Designing a nanobody against a LuxR-type helix-turn-helix domain

Our target is a protein from Actinomycetes that contains a LuxR-type helix-turn-helix domain, and the sequence we use may be just one domain of it.

Target sequence: MAPGDGTIAPGVTRRLIAEFAAPGRARRRPDGPGPAVLDALTRREREVLGCLSEGLSNADIARRLEMAEATVKSHVSRLLGKLELRSRVQAAVLGNELGLRGP

Our binder is a nanobody of 122 residues, numbered sequentially like the target, without an antibody scheme.

Starting design: QVQLVESGGGLVQAGASLRLSCAASGSLSGIKIISMGWYRQAPGKQRELVAAILNASGTTNYADSVKGRFTISRDRAKNMVYLQMNSLKPEDTAVYYCNFVLLGLFSASESWGQGTQVTVSS

This is the structural model for those sequences.
Amino acid sequence: MAPGDGTIAPGVTRRLIAEFAAPGRARRRPDGPGPAVLDALTRREREVLGCLSEGLSNADIARRLEMAEATVKSHVSRLLGKLELRSRVQAAVLGNELGLRGP
Amino acid sequence: QVQLVESGGGLVQAGASLRLSCAASGSLSGIKIISMGWYRQAPGKQRELVAAILNASGTTNYADSVKGRFTISRDRAKNMVYLQMNSLKPEDTAVYYCNFVLLGLFSASESWGQGTQVTVSS
């Protein structure tokens, strides 16, 4: 378990996701355009953000997106920089509020 | 509470240009603007993307129907987003809305303007 990669016990992870998906959040955004951040990201960038919003570790993202864990780390770092985010937690908050999920 | 104010709409002839502006006002303390965008809605149609920009990187995306004619830009210091619309066509007639995506410490939200009418006559 790596403290800095955001790994959380499975049951705790599900509860965190449920809390972010509380009523009134944008997890269910069936119709309409936007938001602007999604329309400005590539498909791969949206996929990574969606995985982060689900609380997935880099290892889990690597399996989900079929890429090496080192490549995931680079994508996450670049995504955080591109959005000027300080942490994976900020990315998870953003993705959850936008209703994103990983593939 | 962040409020968005659009300006620059109006009635113009086909082939003309317009420049839309959108400014964020109100308290931005503790709030990061992640992205901005312009969307439009014609009568009887769903709201559609026109252009979007990531505030930090300046990365943009445009609807195919406006590529080459419209340009989105932003001014980070003034918290403003612009849409330069050239070679306007009657099919560009719509209400244009700006959108900001905002990130607080433990929350994120969208803000939408009230819209500005653009009418392009043939």

The site joins two stretches of the target. One runs from a loop around P33 into a short helix bearing A36, V37, D39 and A40. The other spans K82 to L98, with a loop around E84 between two helices. All three nanobody CDRs reach this surface, as does part of the framework.

Every structure and effect here is computed, and each verdict comes from a modelled interface, with no experiment behind it. We compare each candidate with the reference, meaning the best design so far. Swaps are always in the binder.

Candidate 1. We swap T to I at position 59 and N to V at position 61, both in CDR2. T59 rests against the target's K82, and N61 hydrogen-bonds to the backbone of its D39. Predicted affinity falls sharply, and we keep the starting design. The model cannot place this variant reliably. Valine cannot make asparagine's side-chain hydrogen bond, a plausible cost, though either swap could be responsible.

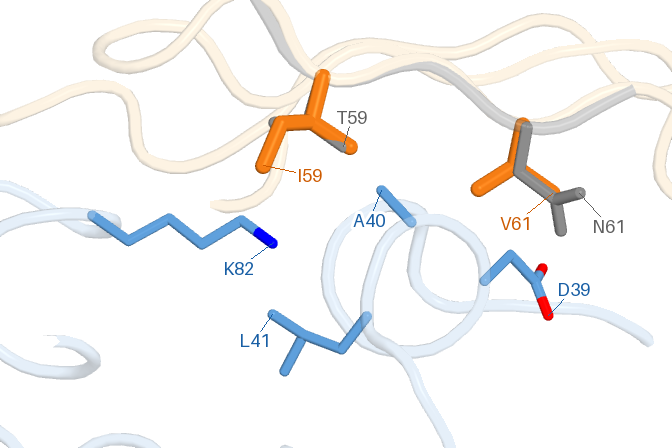
Swaps N61V and T59I, overlaid near target D39 and K82, with old side chains gray, new ones orange and target residues blue. Each close-up shows one of several predicted models, with close polar atoms joined by dashes; the text counts only contacts that most of the models share.

Candidate 2. Here we swap S to K at position 35, in CDR1, and L to I at position 54, in CDR2. S35 sits against target A36 and V37, hydrogen-bonding to the V37 backbone, while L54 lies among V37, A40, K82 and L83. The pair is predicted to be very harmful and is dropped. No trustworthy pose emerges. Lysine may be too long for this spot, or isoleucine's branching may fit poorly.

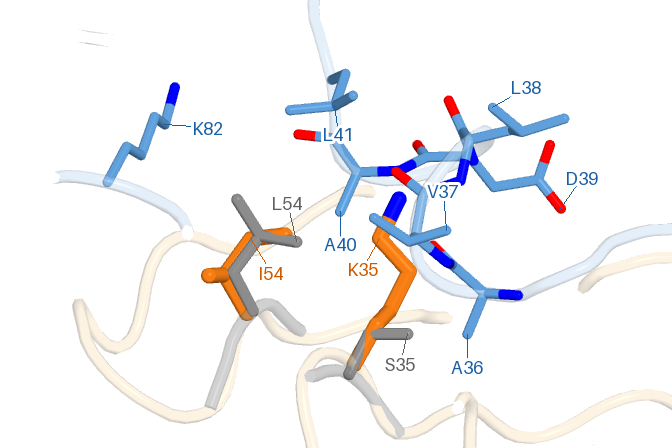
Swaps L54I and S35K, overlaid near target A36, V37, A40 and K82.

Candidate 3. Next come S to F at position 29, in CDR1, and E to T at position 110, in CDR3. S29 has no lasting contact, whereas E110 forms a salt bridge with target R29 and touches P35. The swaps are predicted to be harmless but bring no gain, so the reference stands. F29 stays off the target, T110 keeps P35, and binder A108 picks up V93. The lost salt bridge seems dispensable.

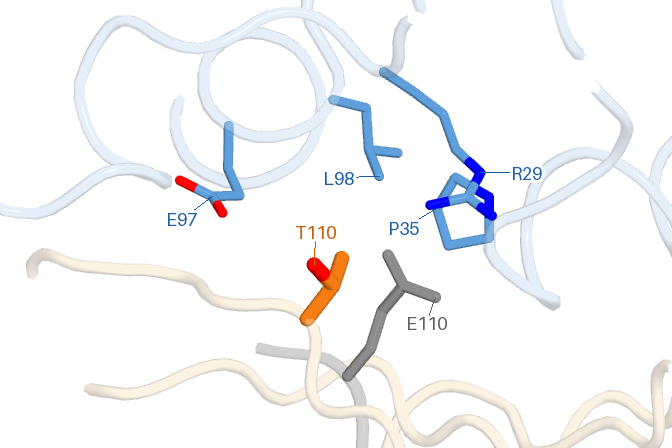
Swap E110T, with target R29, P35, E97 and L98.

Candidate 4. We try G to R at position 37, in CDR1, with I to V at position 53, in CDR2. The old residues only graze the target, at A36 and A40 respectively. This variant is predicted to bind far more weakly, and we discard it. Its placement is uncertain. A glycine this near the target may leave no room for arginine, though the valine is not tested alone.

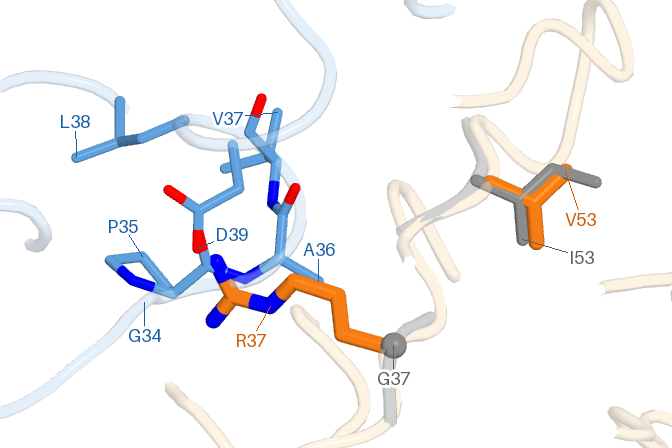
Swaps G37R and I53V, overlaid near target residues G34 to D39.

Candidate 5. The swaps are S to V at position 57, in CDR2, and E to Y at position 110. S57 brushes target K82, and E110 still meets R29 and P35. Predicted affinity rises, and this becomes the reference. V57 now packs against K82, and Y110 against P35 and L98. Binder A52 gains A40, while L54 trades V37 for L41. Added nonpolar contact probably helps, since even lysine offers a greasy stem, but we cannot divide the credit.

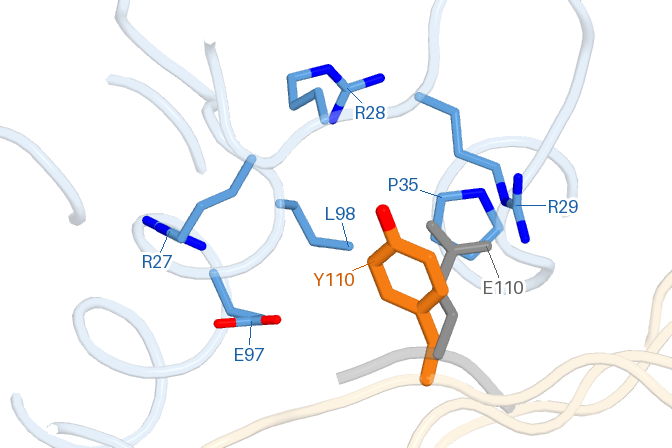
Swap E110Y, overlaid near target R29, P35, E97 and L98.

Candidate 6. We make a single swap in CDR3, F to L at position 106, where the ring lightly touches target V93. This is expected to hurt a great deal, so we stay with candidate 5. L106 skims F20, V89 and V93, binder L54 regains V37, and A52 loses A40. These small shifts do not explain so large a drop.

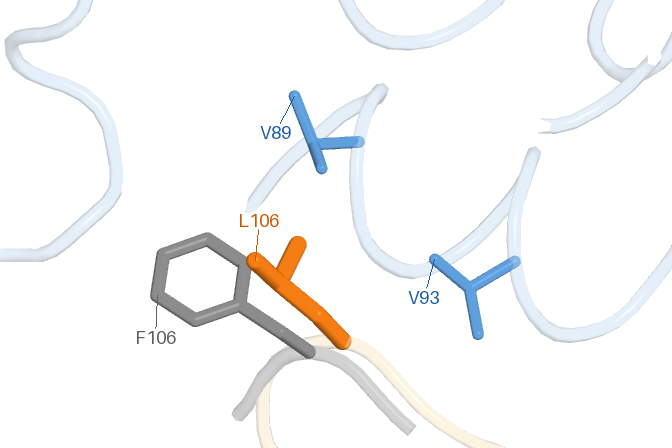
Swap F106L, overlaid near target V89 and V93.

Candidate 7. We combine K to Q at position 32, L to D at position 54 and L to W at position 103, one in each CDR. K32 hydrogen-bonds to the backbone of target E84, L54 meets A40, L41, K82 and L83, and L103 meets Q90 and V93. The set is predicted to be strongly harmful and is not kept. The model finds no dependable arrangement. Burying aspartate's charge in a largely nonpolar patch is one suspect among the three.

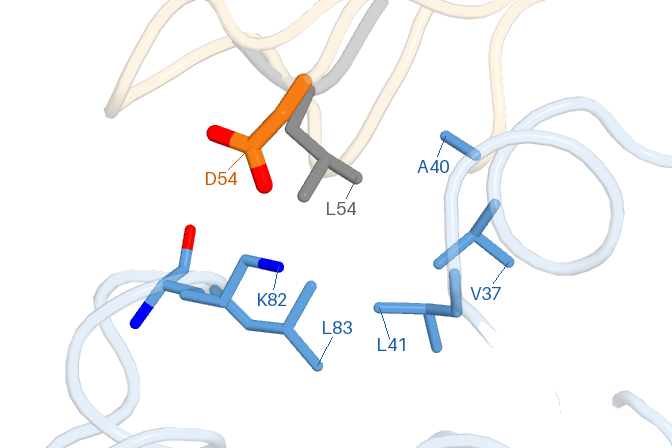
Swap L54D, overlaid near target V37, A40, L41, K82 and L83.

Candidate 8. Now we swap T to A at position 59, A to V at position 108 and Y to M at position 110. T59 just reaches target K82, A108 in CDR3 lies against V93, L94 and E97, and Y110 covers P35 and L98. Predicted affinity falls a long way, leaving the reference unchanged. There is no reliable pose to inspect. Valine might crowd the helix where alanine fits, but that is a guess.

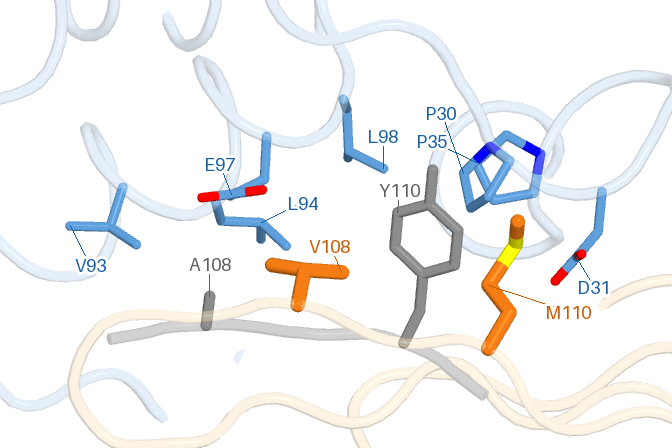
Swaps Y110M and A108V, with target P35, V93, L94, E97 and L98.

Candidate 9. We pair L to H at position 54 with Y to I at position 110. L54 occupies the target's A40, L41, K82 and L83 patch, and Y110 rests on P35 and L98. Together they are expected to hurt badly, and we keep neither. Again the binder cannot be placed with confidence. A polar ring may suit leucine's patch poorly, although isoleucine could contribute.

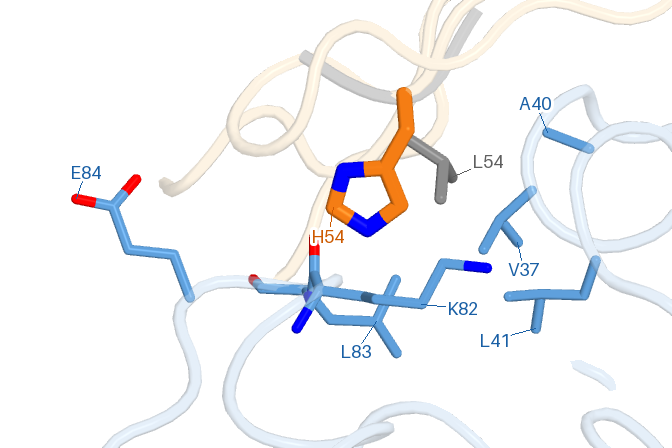
Swap L54H, overlaid near target V37, A40, L41, K82 and L83.

Candidate 10. The swaps are S to A at position 35, F to L at position 106 and Y to T at position 110. S35 contacts target A36 and V37 with its hydrogen bond, F106 grazes V93, and Y110 touches P35 and L98. The variant is predicted to bind more tightly and becomes the reference. A35 keeps the packing without the hydrogen bond, L106 grazes V93, and T110 keeps only P35. Binder K32 also comes near the like-charged R86. Alanine may suit its nonpolar neighbors, but no swap is isolated. Notice that leucine at 106 was predicted to be very harmful alone, so its effect seems to depend on context.

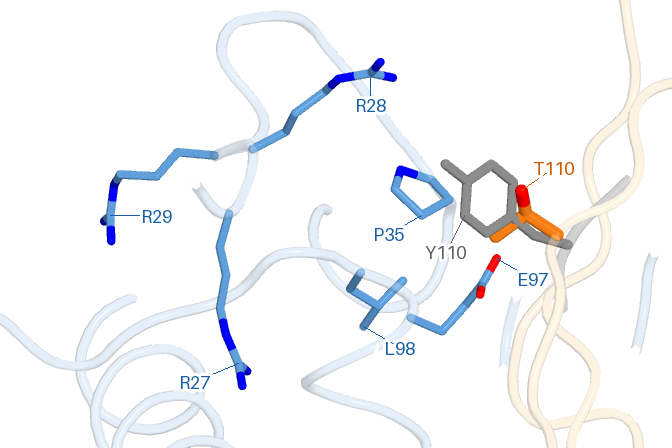
Swap Y110T, with target R29, P35, E97 and L98.

Candidate 11. We swap I to L at position 34, I to L at position 53 and S to A at position 107. I34, in CDR1, packs against target V37 and L83, while I53 grazes A40 and S107 grazes V93. Predicted affinity falls, and candidate 10 remains the reference. L34 leaves both partners for L94, and binder L54 also loses L83. L53 and A107 make only light contact. Disturbed packing around target V37 and L83 is a plausible cause.

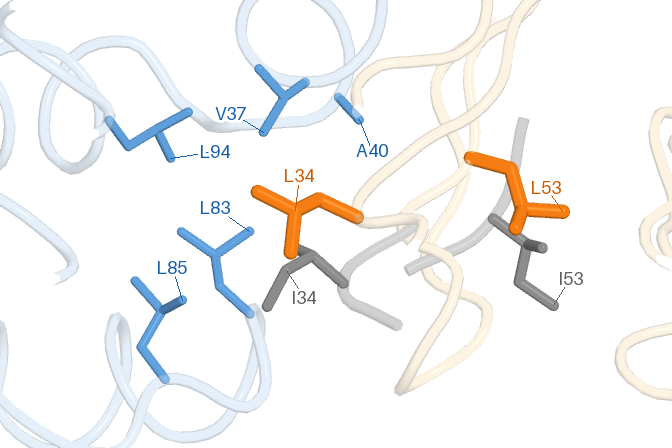
Swaps I34L and I53L, with target V37, A40, L83 and L94.

Candidate 12. We swap A to G at position 35, removing a methyl group that rests on target A36 and V37. Predicted affinity holds about level, and alanine stays. G35 hardly reaches those residues, and binder A108 loses L94. However, Y39 gains packing on A36, L106 reaches F20, and T110 makes a backbone hydrogen bond to E97. These gains may offset the losses.

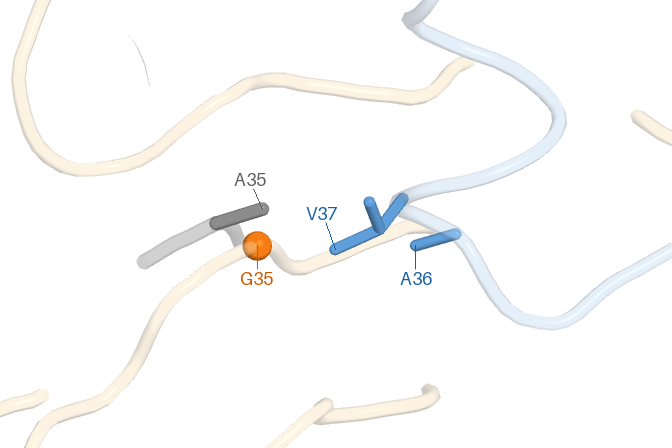
Swap A35G, with target A36 and V37.

Candidate 13. We try G to Y at position 37, N to F at position 99 and L to F at position 106. G37 grazes target A36, and L106 grazes V93. N99, in CDR3, touches P35 and hydrogen-bonds to the A36 backbone. The combination is predicted to be very harmful and is set aside. The pose shifts, with Y37 skimming the stretch from P33 to V37 and F99 touching P33 without the hydrogen bond. F106 still grazes V93, while binder I34 moves from V37 and L83 to L94. The new rings at 37 and 99 probably crowd the target's loop.

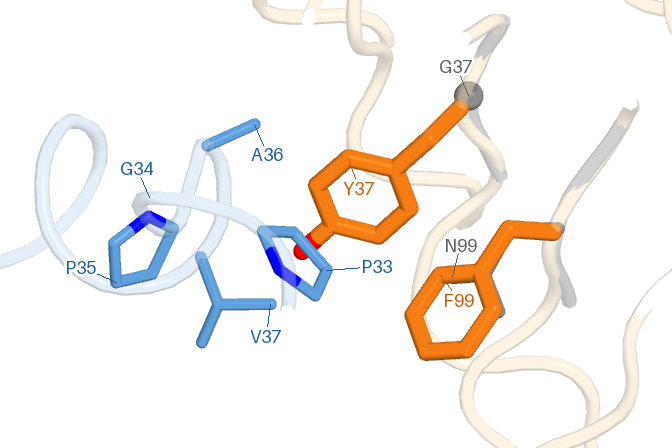
Swaps G37Y and N99F, overlaid near target residues P33 to V37.

Candidate 14. We swap L to D at position 105, a CDR3 residue with no consistent target contact. The swap is predicted to be helpful, and we adopt this as the reference. D105 only brushes target V93, while binder L103 gains L94 and I34 loses L83. Aspartate may favor a useful loop shape, but its own contacts do not explain the gain.

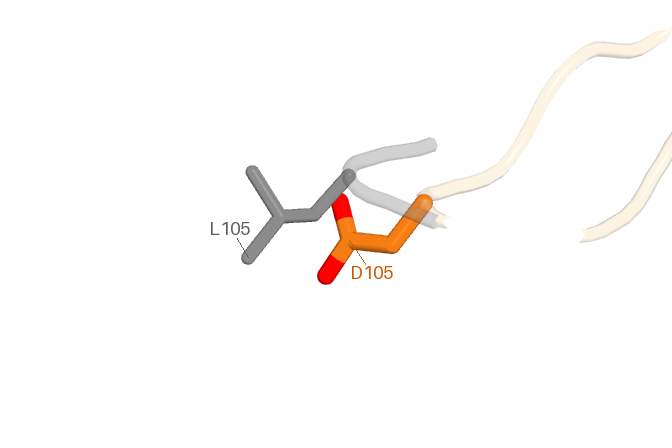
Swap L105D, with no target residue near enough to be drawn.

Candidate 15. We combine I to M at position 53, L to W at position 54 and D to Y at position 105. I53 grazes target A40, D105 grazes V93, and L54 sits among V37, A40, L41, K82 and L83. Much weaker binding is predicted, so the reference holds. W54 hydrogen-bonds to the V37 backbone and reaches L94 and L98, but leaves A40 and K82. M53 and Y105 make only glancing contact. Binder I34 loses V37, A35 loses A36, and Y39 loses G34. The large ring may displace its neighbors, though losing the aspartate could matter too.

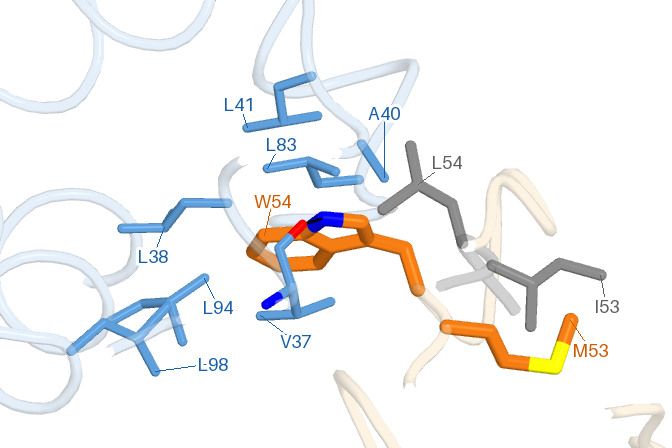
Swaps L54W and I53M, with target V37, A40, L41, L83, L94 and L98.

Candidate 16. We swap L to A at position 106, where leucine skims target F20 and V93. This is predicted to be harmless, with no advantage, so leucine stays. A106 still brushes V93. In this background, the larger side chain apparently adds little.

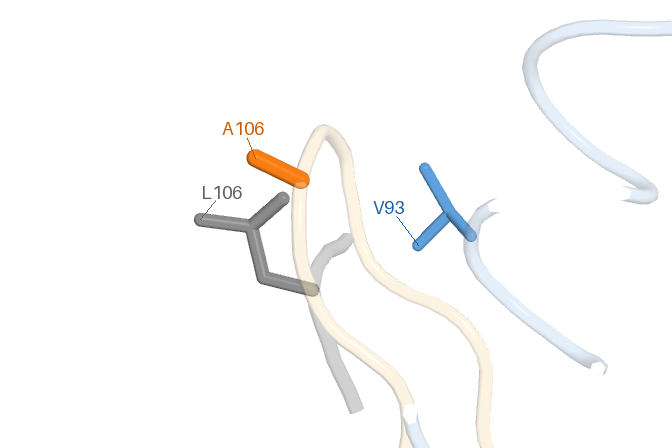
Swap L106A, with target V93.

Candidate 17. We swap I to Q at position 34, which packs against target V37. Predicted affinity falls steeply, and we retain isoleucine. The model no longer settles on a credible pose. Since this swap stands alone, it suggests that a polar amide is a poor substitute for nonpolar packing here.

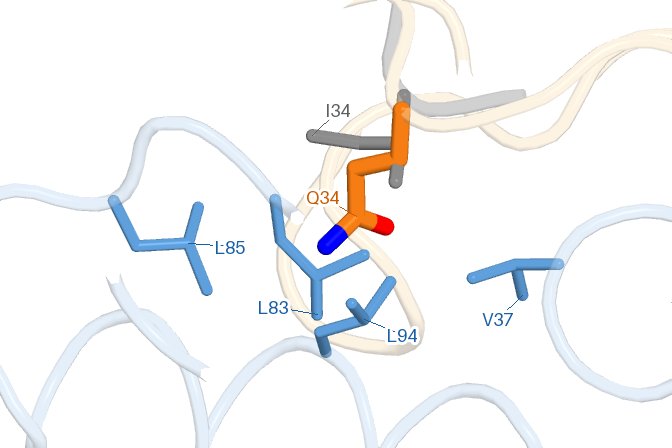
Swap I34Q, overlaid near target V37, L83, L85 and L94.

Candidate 18. We swap A to H at position 56, a CDR2 residue resting on target E84. The swap is expected to hurt, and alanine stays. H56 still touches E84. Binder K32, I34 and Y39 gain packing, but V101 loses A36 and L103 loses L94. The ring may nudge the binder at CDR3's expense, though the contacts do not settle this.

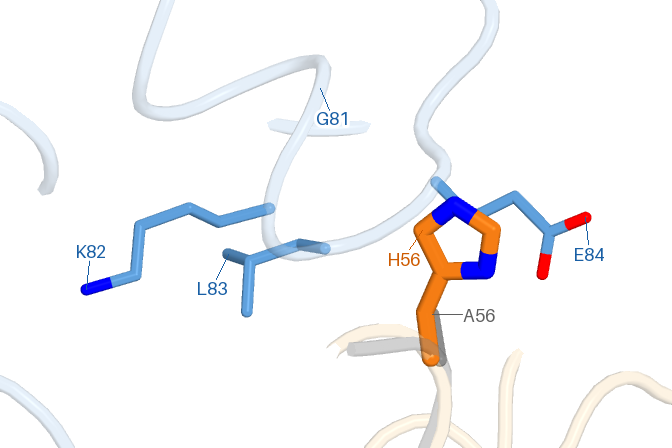
Swap A56H, with target G81, K82, L83 and E84.

The best design overall is candidate 14, predicted to bind far more tightly than the start, with a confidently modelled interface. It carries A35, V57, D105, L106 and T110.

Final design: QVQLVESGGGLVQAGASLRLSCAASGSLSGIKIIAMGWYRQAPGKQRELVAAILNAVGTTNYADSVKGRFTISRDRAKNMVYLQMNSLKPEDTAVYYCNFVLLGDLSASTSWGQGTQVTVSS

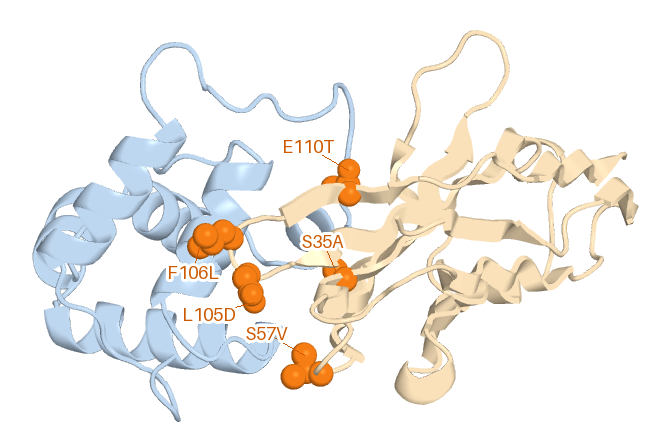
The final complex, with the target pale blue, the binder pale orange and side chains that differ from the start as orange spheres.

So what does this target want? The predictions favor close nonpolar packing around its V37, A40, L41 and L83, supplied by binder I34, A35, A52, L54 and V101. The evidence for I34 is direct. Every replacement of L54 fares badly too, though always alongside other swaps. On the flanks, binder V57 meets target K82, and L103 and A108 meet L94.

Polar anchors accompany this packing. Binder Y39 and N99 hydrogen-bond to the target's A36 backbone, N61 to its D39 backbone and K32 to its E84 backbone, while R76 pairs with E84. None is tested alone, but the favored design keeps them all.

The predictions also favor small residues at binder positions 35, 37 and 56, and aspartate over leucine at 105. Position 110 does without its salt bridge, and the preference at 106 depends on context. What they argue against is polarity at 34 and probably 54, and added bulk against the target's P33 to V37 stretch.